Client: The target is a Crp/Fnr family transcriptional regulator from Bacteroidota: MVSVLQQYFNAISLLNQDTWDTIFPLFKPTTLKAEEYFAEQNAIAKEIAFLESGCVRAFFTNAEGKEYNKQFFVGPSLIGAYTSLLQDTPNRIPQQALTDCKIWVVNYQALEQNYAKFHDLERLARKIAEYYFLEKERKELEMALQDATQRYFNFRQQFPTLEQLIPQYHIASYLGISATQLSRIRRKLTDEA
The starting minibinder is: LKEEVEEMIKWAAENLSPDQAEIFKQFILYYAKKFEETGDPEYYESMQNFYQQFKKLLPLIRY

Here is the predicted structure of the unmutated complex.
């Protein structure tokens, strides 16, 4: 039976069966309960994961202790504190489950050691890294150039049901607005309907 | 739901290689079926997230 993990990778860039047979044993299926962390602040990350199901936030905390949601990940997706992994430095952007999650965890170094042997794996890894680079830039431009109402429309198009699954203050934080501003935007859109 | 699924599958057939389009279709149908069976909005969210990811991936996977 072809696993969801194998299907997800093959949808992005096909892997030879020999490549898959080599890397699949490196992935460990597990669960992450709501509120638990995949990547903690100040820890040096060693692992990445395939998020099969559930929702994870990446966030940072400013000097005053206020949290800002940088990104949401909804399965199927990939998660990991990539800066910490690549630079061998303490993580500044923790990743926390907002719902119960099913994940497949892999030690990054163990996976990366196979890149030289399996060109198809290295190609897959490159495409994934390029995707996340583009997503980060898109989000940066969205925050810099669009108003809160447009960002809310974009959020709803990308995450049509997430508002039913997680608290509103997480959504407001992701949009860069207060919960009060979010309520006002929602009310205005309802009144104009 | 049925109309949304048909549009996603059509998009995949028009834009992805045959092998990738079939894998994409299997994911979409799986999530749609689970949503219909359970009513759990997380499956609908997963379906939409998968579609949005692949629309954004398209320029990368064609080059």

Consultant: Every structure and outcome here is a prediction, not a measurement.

Client: The first step is Q52L+F54H, in the binder's third helix. Q52 grazes target Q157, while F54 rests against target A11 and I12. Is this variant predicted to be the better binder?

Consultant: No, it is predicted worse, so the start remains the working design. Its placement is uncertain. Histidine may be too polar for that hydrophobic patch, but neither swap is tested alone.

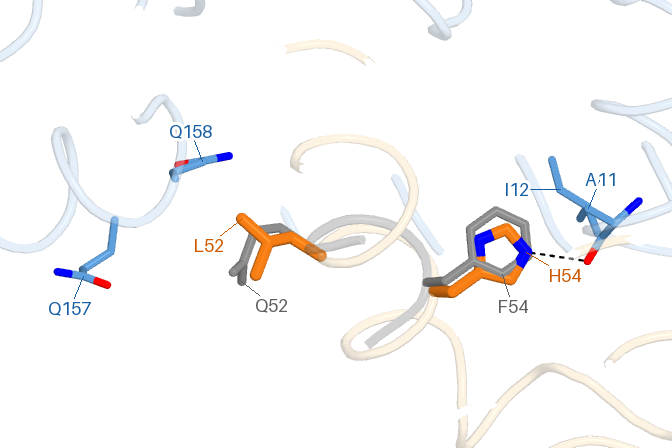
F54H+Q52L beside target A11, I12 and Q157, with old side chains gray, new ones orange and target residues blue. Each close-up shows one of several predicted models, with close polar atoms joined by dashes; a bond that most other predictions lack is treated as absent in the text.

Client: Further along that helix, L60 lies against target E130, Y131 and L134, and I61 against target I12. Does L60R+I61V sacrifice binding strength?

Consultant: Yes, predicted strength drops, and no reliable pose emerges. Charging one hydrophobic side chain and shortening its neighbor probably weakens the packing.

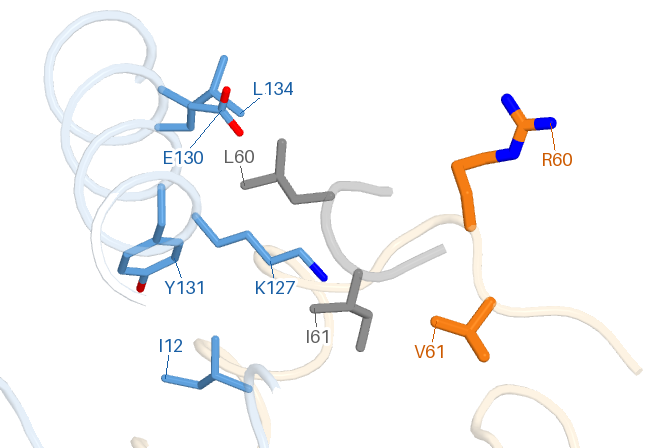
L60R+I61V laid onto the earlier design's pose, near target I12, Y131 and L134.

Client: In helix 3, P41 contacts target T161 and L165, and Y44 target P160 and T161. E42 skims the target around G54, as Q52 does at Q157. True or false: P41T+E42Y+Y44W+Q52S weakens predicted binding.

Consultant: True, it is expected to bind less well. The new contacts are unclear. Two bulkier side chains might crowd this site, though any of the four swaps could be responsible.

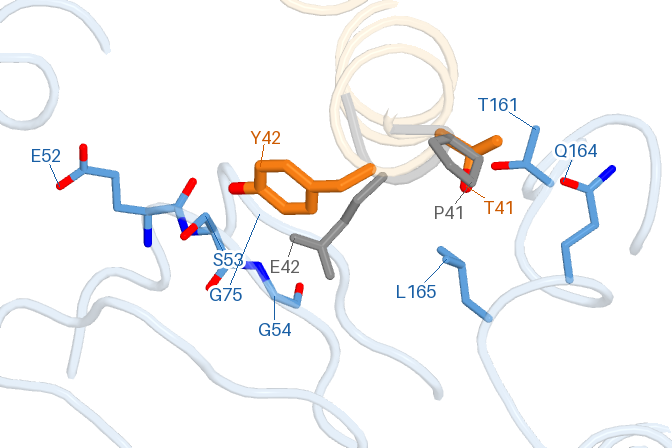
E42Y+P41T laid onto the earlier design's pose, near target G54, T161 and L165.

Client: In helix 2, D19 only brushes target L14. Is D19E predicted to be better?

Consultant: Yes, and it joins the working design. E19 still only brushes L14, so the contacts don't explain the gain. Glutamate's greater preference for helices might.

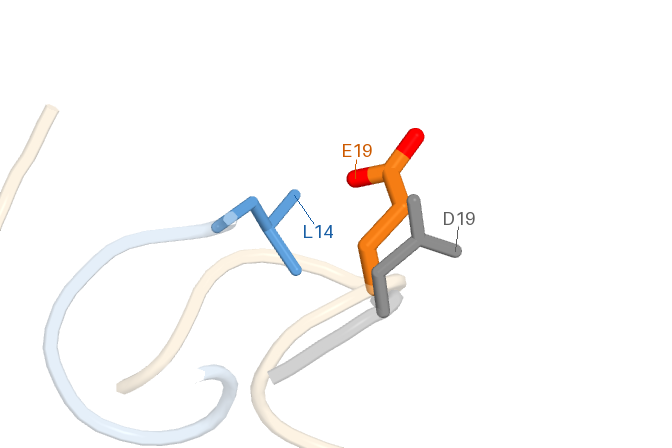
D19E beside target L14.

Client: Does E19F+L60I sacrifice strength? It changes that glutamate and the leucine lying on target E130, Y131 and L134.

Consultant: Yes, the predicted loss is large, with no dependable pose. Phenylalanine might be left exposed to water, and isoleucine, branched near its backbone, might fit poorly where leucine sits.

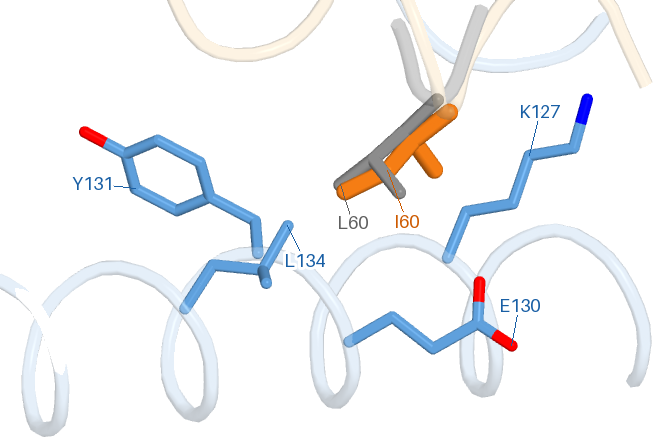
L60I with target E130, Y131 and L134.

Client: L57, in helix 3, leans on target Y131. True or false: with L57Y, the binder no longer matches the working design.

Consultant: True, predicted binding is weaker. Its contacts are uncertain, but a rigid ring may be too bulky here.

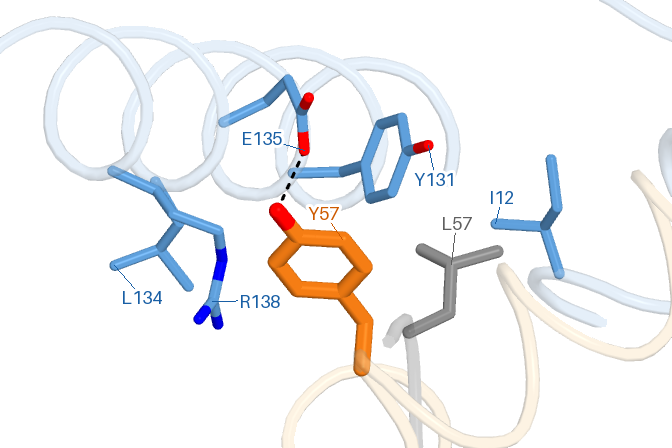
L57Y near target I12, Y131 and E135.

Client: Binder Y44 touches target T161, while Q53 hydrogen-bonds to target Y8 and the backbone of P76. Is Y44S+Q53I predicted to be the better binder?

Consultant: No, predicted worse, and it cannot be placed reliably. Serine offers less packing surface, and isoleucine's side chain cannot hydrogen-bond, so either could contribute.

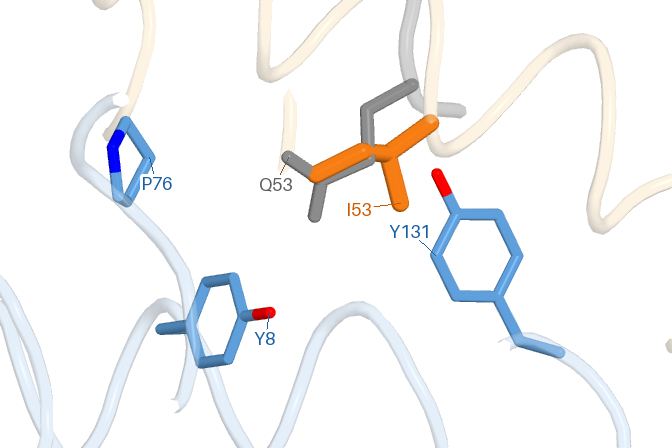
Q53I with target Y8, P76 and Y131.

Client: Q20, in helix 2, hydrogen-bonds to the target backbone at A11 and I12. E45, in helix 3, does so at T161 and L162, and also bonds to T161's side chain. Does Q20Y+E45Q cost strength?

Consultant: Yes, in the prediction it does. Y20 rests on target A11 and L14 without the old hydrogen bonds, while Q45 keeps its bonds but has no charge. Either loss may matter.

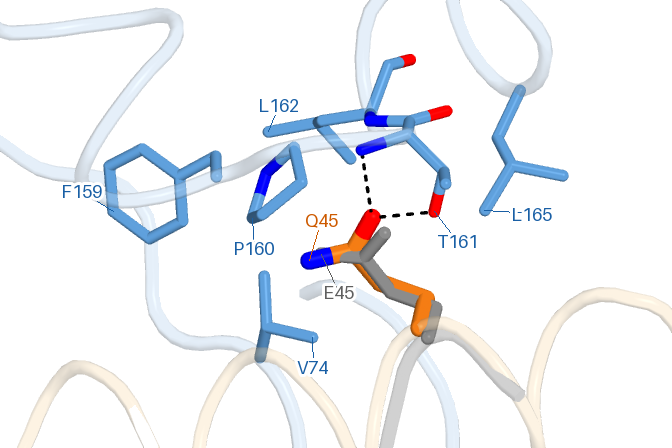
E45Q with target V74, T161 and L162.

Client: F27, in helix 2, nestles among target V4, Q7, Y8 and P76, and binder E42 now hydrogen-bonds to target T99. True or false: F27Y+E42K falls short of the working design.

Consultant: True, it is modelled as weaker, with no clear pose. Burying a hydroxyl or reversing the charge could be the cause.

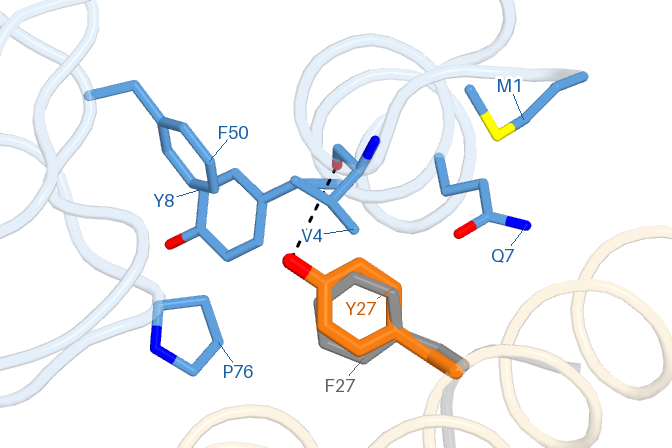
F27Y among target V4, Q7, Y8 and P76.

Client: One turn away, binder I23 sits against target Q7, N10 and A11. Is I23K predicted to bind better?

Consultant: No, worse. The new contacts are unresolved, but this surface seems to prefer hydrophobic cover to a charge.

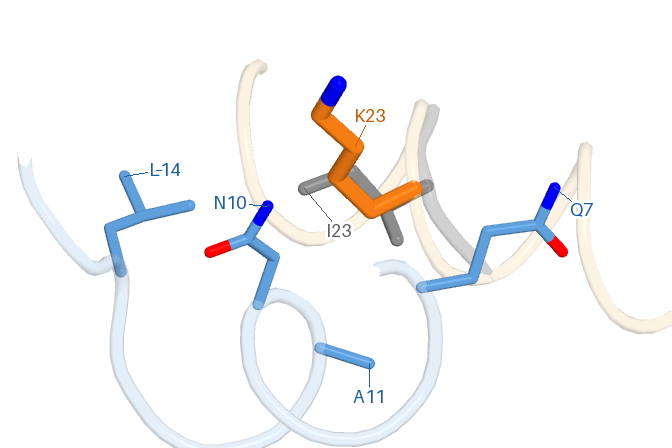
I23K near target Q7, N10 and A11.

Client: Back at binder L57, which leans on target Y131, does L57M sacrifice strength?

Consultant: No, predicted strength improves greatly, and the swap is kept. M57 retains target Y131 and also reaches I12. Its flexible, unbranched chain probably bridges them in a way that neither leucine nor tyrosine can.

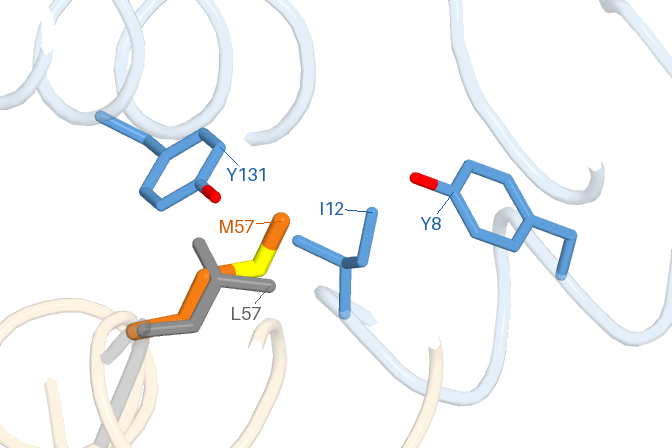
L57M with target Y8, I12 and Y131.

Client: Binder E45 hydrogen-bonds to target T161 and L162, and touches V74, F159 and L165. True or false: E45M weakens predicted binding.

Consultant: True. M45 still touches target V74, L162 and L165, but the hydrogen bonds vanish. Hydrophobic contact apparently cannot replace them.

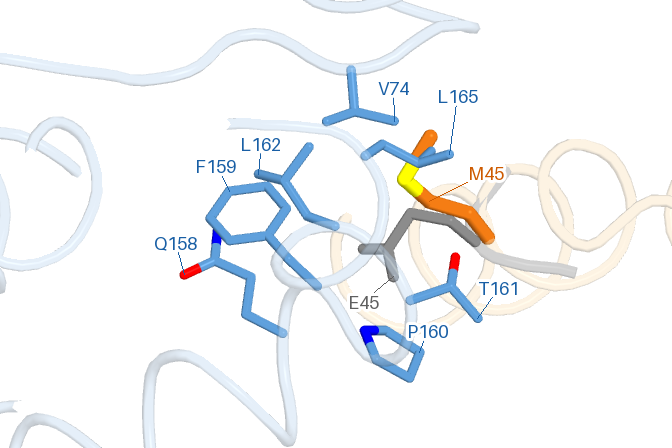
E45M near target V74, T161, L162 and L165.

Client: In the working design, E42 now hydrogen-bonds to the backbone of target G54 and touches L165. Is E42Q predicted to be better?

Consultant: No, predicted worse. Q42 touches target G54 and bonds to T99 instead, while binder Q20 loses its packing against target A11. Since glutamine is similar in size, the negative charge may be what counts.

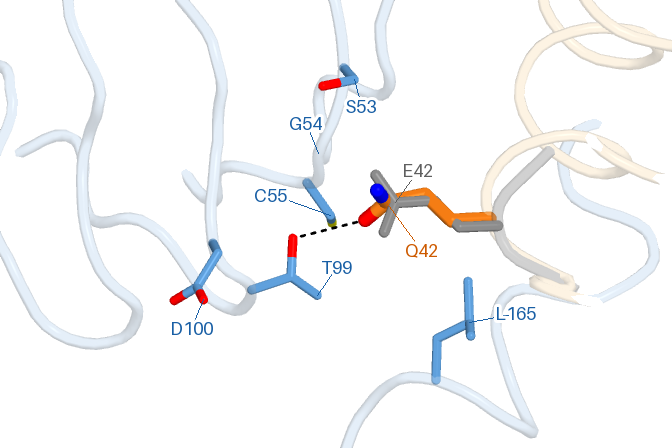
E42Q with target G54, T99 and L165.

Client: Does E42A, trimming that same side chain, sacrifice strength?

Consultant: Yes, computed strength falls. A42 hardly reaches target L165, and the G54 bond is gone. Binder Y30 gains contacts with target V4 and E52, apparently too little to offset losing the carboxylate.

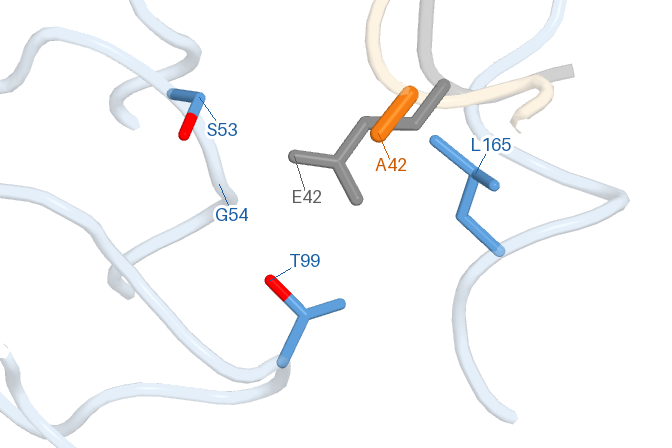
E42A with target G54, T99 and L165.

Client: Binder P41 touches target L165, and Y63, in the binder's tail, grazes target K127. True or false: with P41V+Y63R, the binder no longer binds as well.

Consultant: False, it is predicted to bind better, and both swaps carry forward. V41 touches target Q164 and L165, and its backbone hydrogen-bonds to T161. R63 lies near target R126, a like charge, so valine looks the likelier contributor, though the step doesn't separate them.

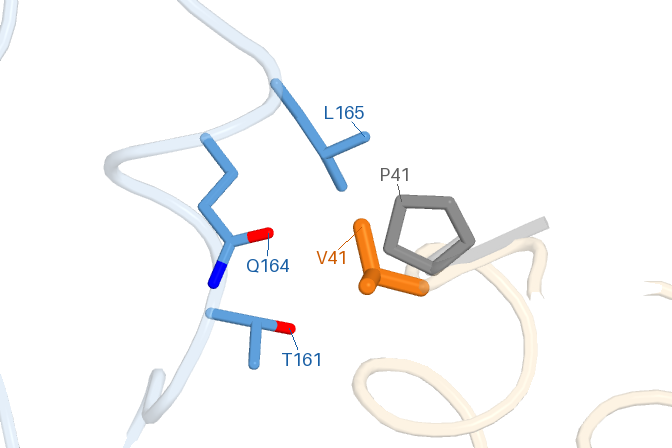
P41V with target T161, Q164 and L165.

Client: With V41 making those three contacts, is V41L predicted to be better?

Consultant: No, predicted comparable, so the working design keeps valine. L41 retains only target Q164, which suggests the exact contacts here are not critical.

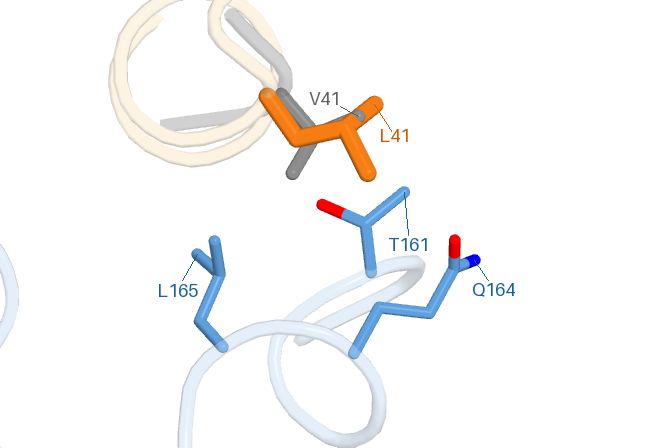
V41L with target T161, Q164 and L165.

Client: Binder I61 touches target I12, and its backbone now hydrogen-bonds to target K127. Does I61Y sacrifice strength?

Consultant: Yes, predicted binding weakens. Y61 touches both but loses that bond, and binder Q53 loses its packing against target Y8. The larger ring may disturb the nearby fit.

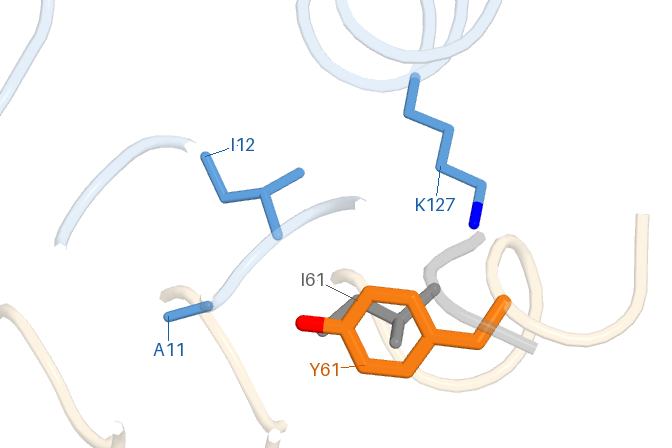
I61Y near target I12 and K127.

Client: Consider I23F+F27G+V41L+K56R. I23 covers target Q7, N10 and A11; F27 meets target V4, Q7 and Y8; V41 contacts target T161, Q164 and L165; and K56, in helix 3, forms a salt bridge with target E135. True or false: this variant binds less well than the working design.

Consultant: False, it is predicted to bind better, and all four swaps are kept. F23 adds target L14 to the old contacts. G27 gives up most of its packing, while binder Y30 now meets target V4. L41 touches target T161 and Q164. R56 keeps the salt bridge and adds packing against target Q158 and R138, despite R138's like charge. Broader contact at 23 and 56 may outweigh the lost ring, but no single swap can take the credit.

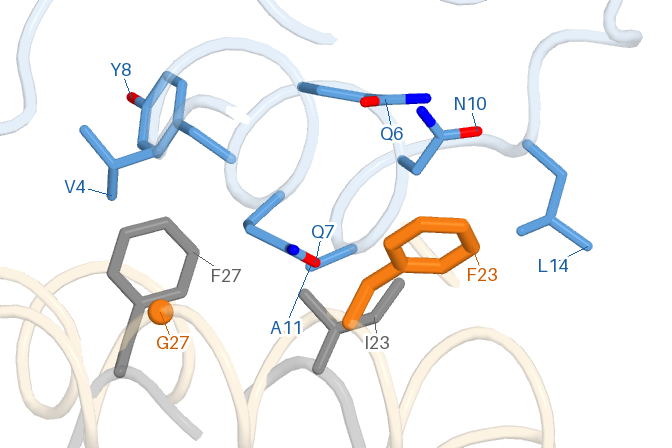
I23F+F27G with target V4, Q7, N10, A11 and L14.

Client: Which design comes out best overall?

Consultant: That one, which is predicted to bind far better than the start. It carries D19E+I23F+F27G+P41L+K56R+L57M+Y63R: LKEEVEEMIKWAAENLSPEQAEFFKQGILYYAKKFEETGDLEYYESMQNFYQQFKRMLPLIRR

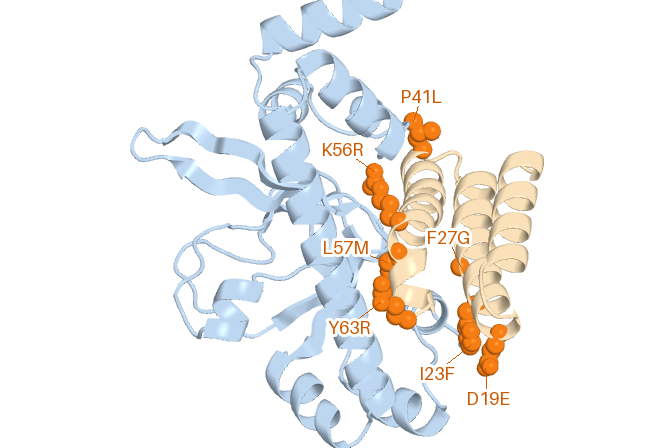
The final complex, with the target pale blue, the binder pale orange and side chains that differ from the start as orange spheres.

Client: So what does this target want from a binder?

Consultant: The predictions favor hydrophobic cover over target Y8, A11, I12, Y131 and L134, supplied by binder F50, F54, M57, L60 and I61. Flexible methionine at 57 has the clearest support. Nearby, they favor a hydrophobic side chain at binder position 23 and glutamate over aspartate at 19.

They also favor polar anchors: binder E45 bonding to target T161 and L162, and E42 beside target G54 and T99. Binder Q20 and Q53 supply further hydrogen bonds, and a positive residue at 56 pairs with target E135, though those three positions change only in combinations. Binder position 41 accepts valine or leucine, and 27 can lose its ring, at least alongside the accompanying swaps.

On the binder, the predictions argue against tyrosine at 57 or 61, lysine at 23, removing the carboxylate at 42, and trading the hydrogen bonds at 45 for hydrophobic contact.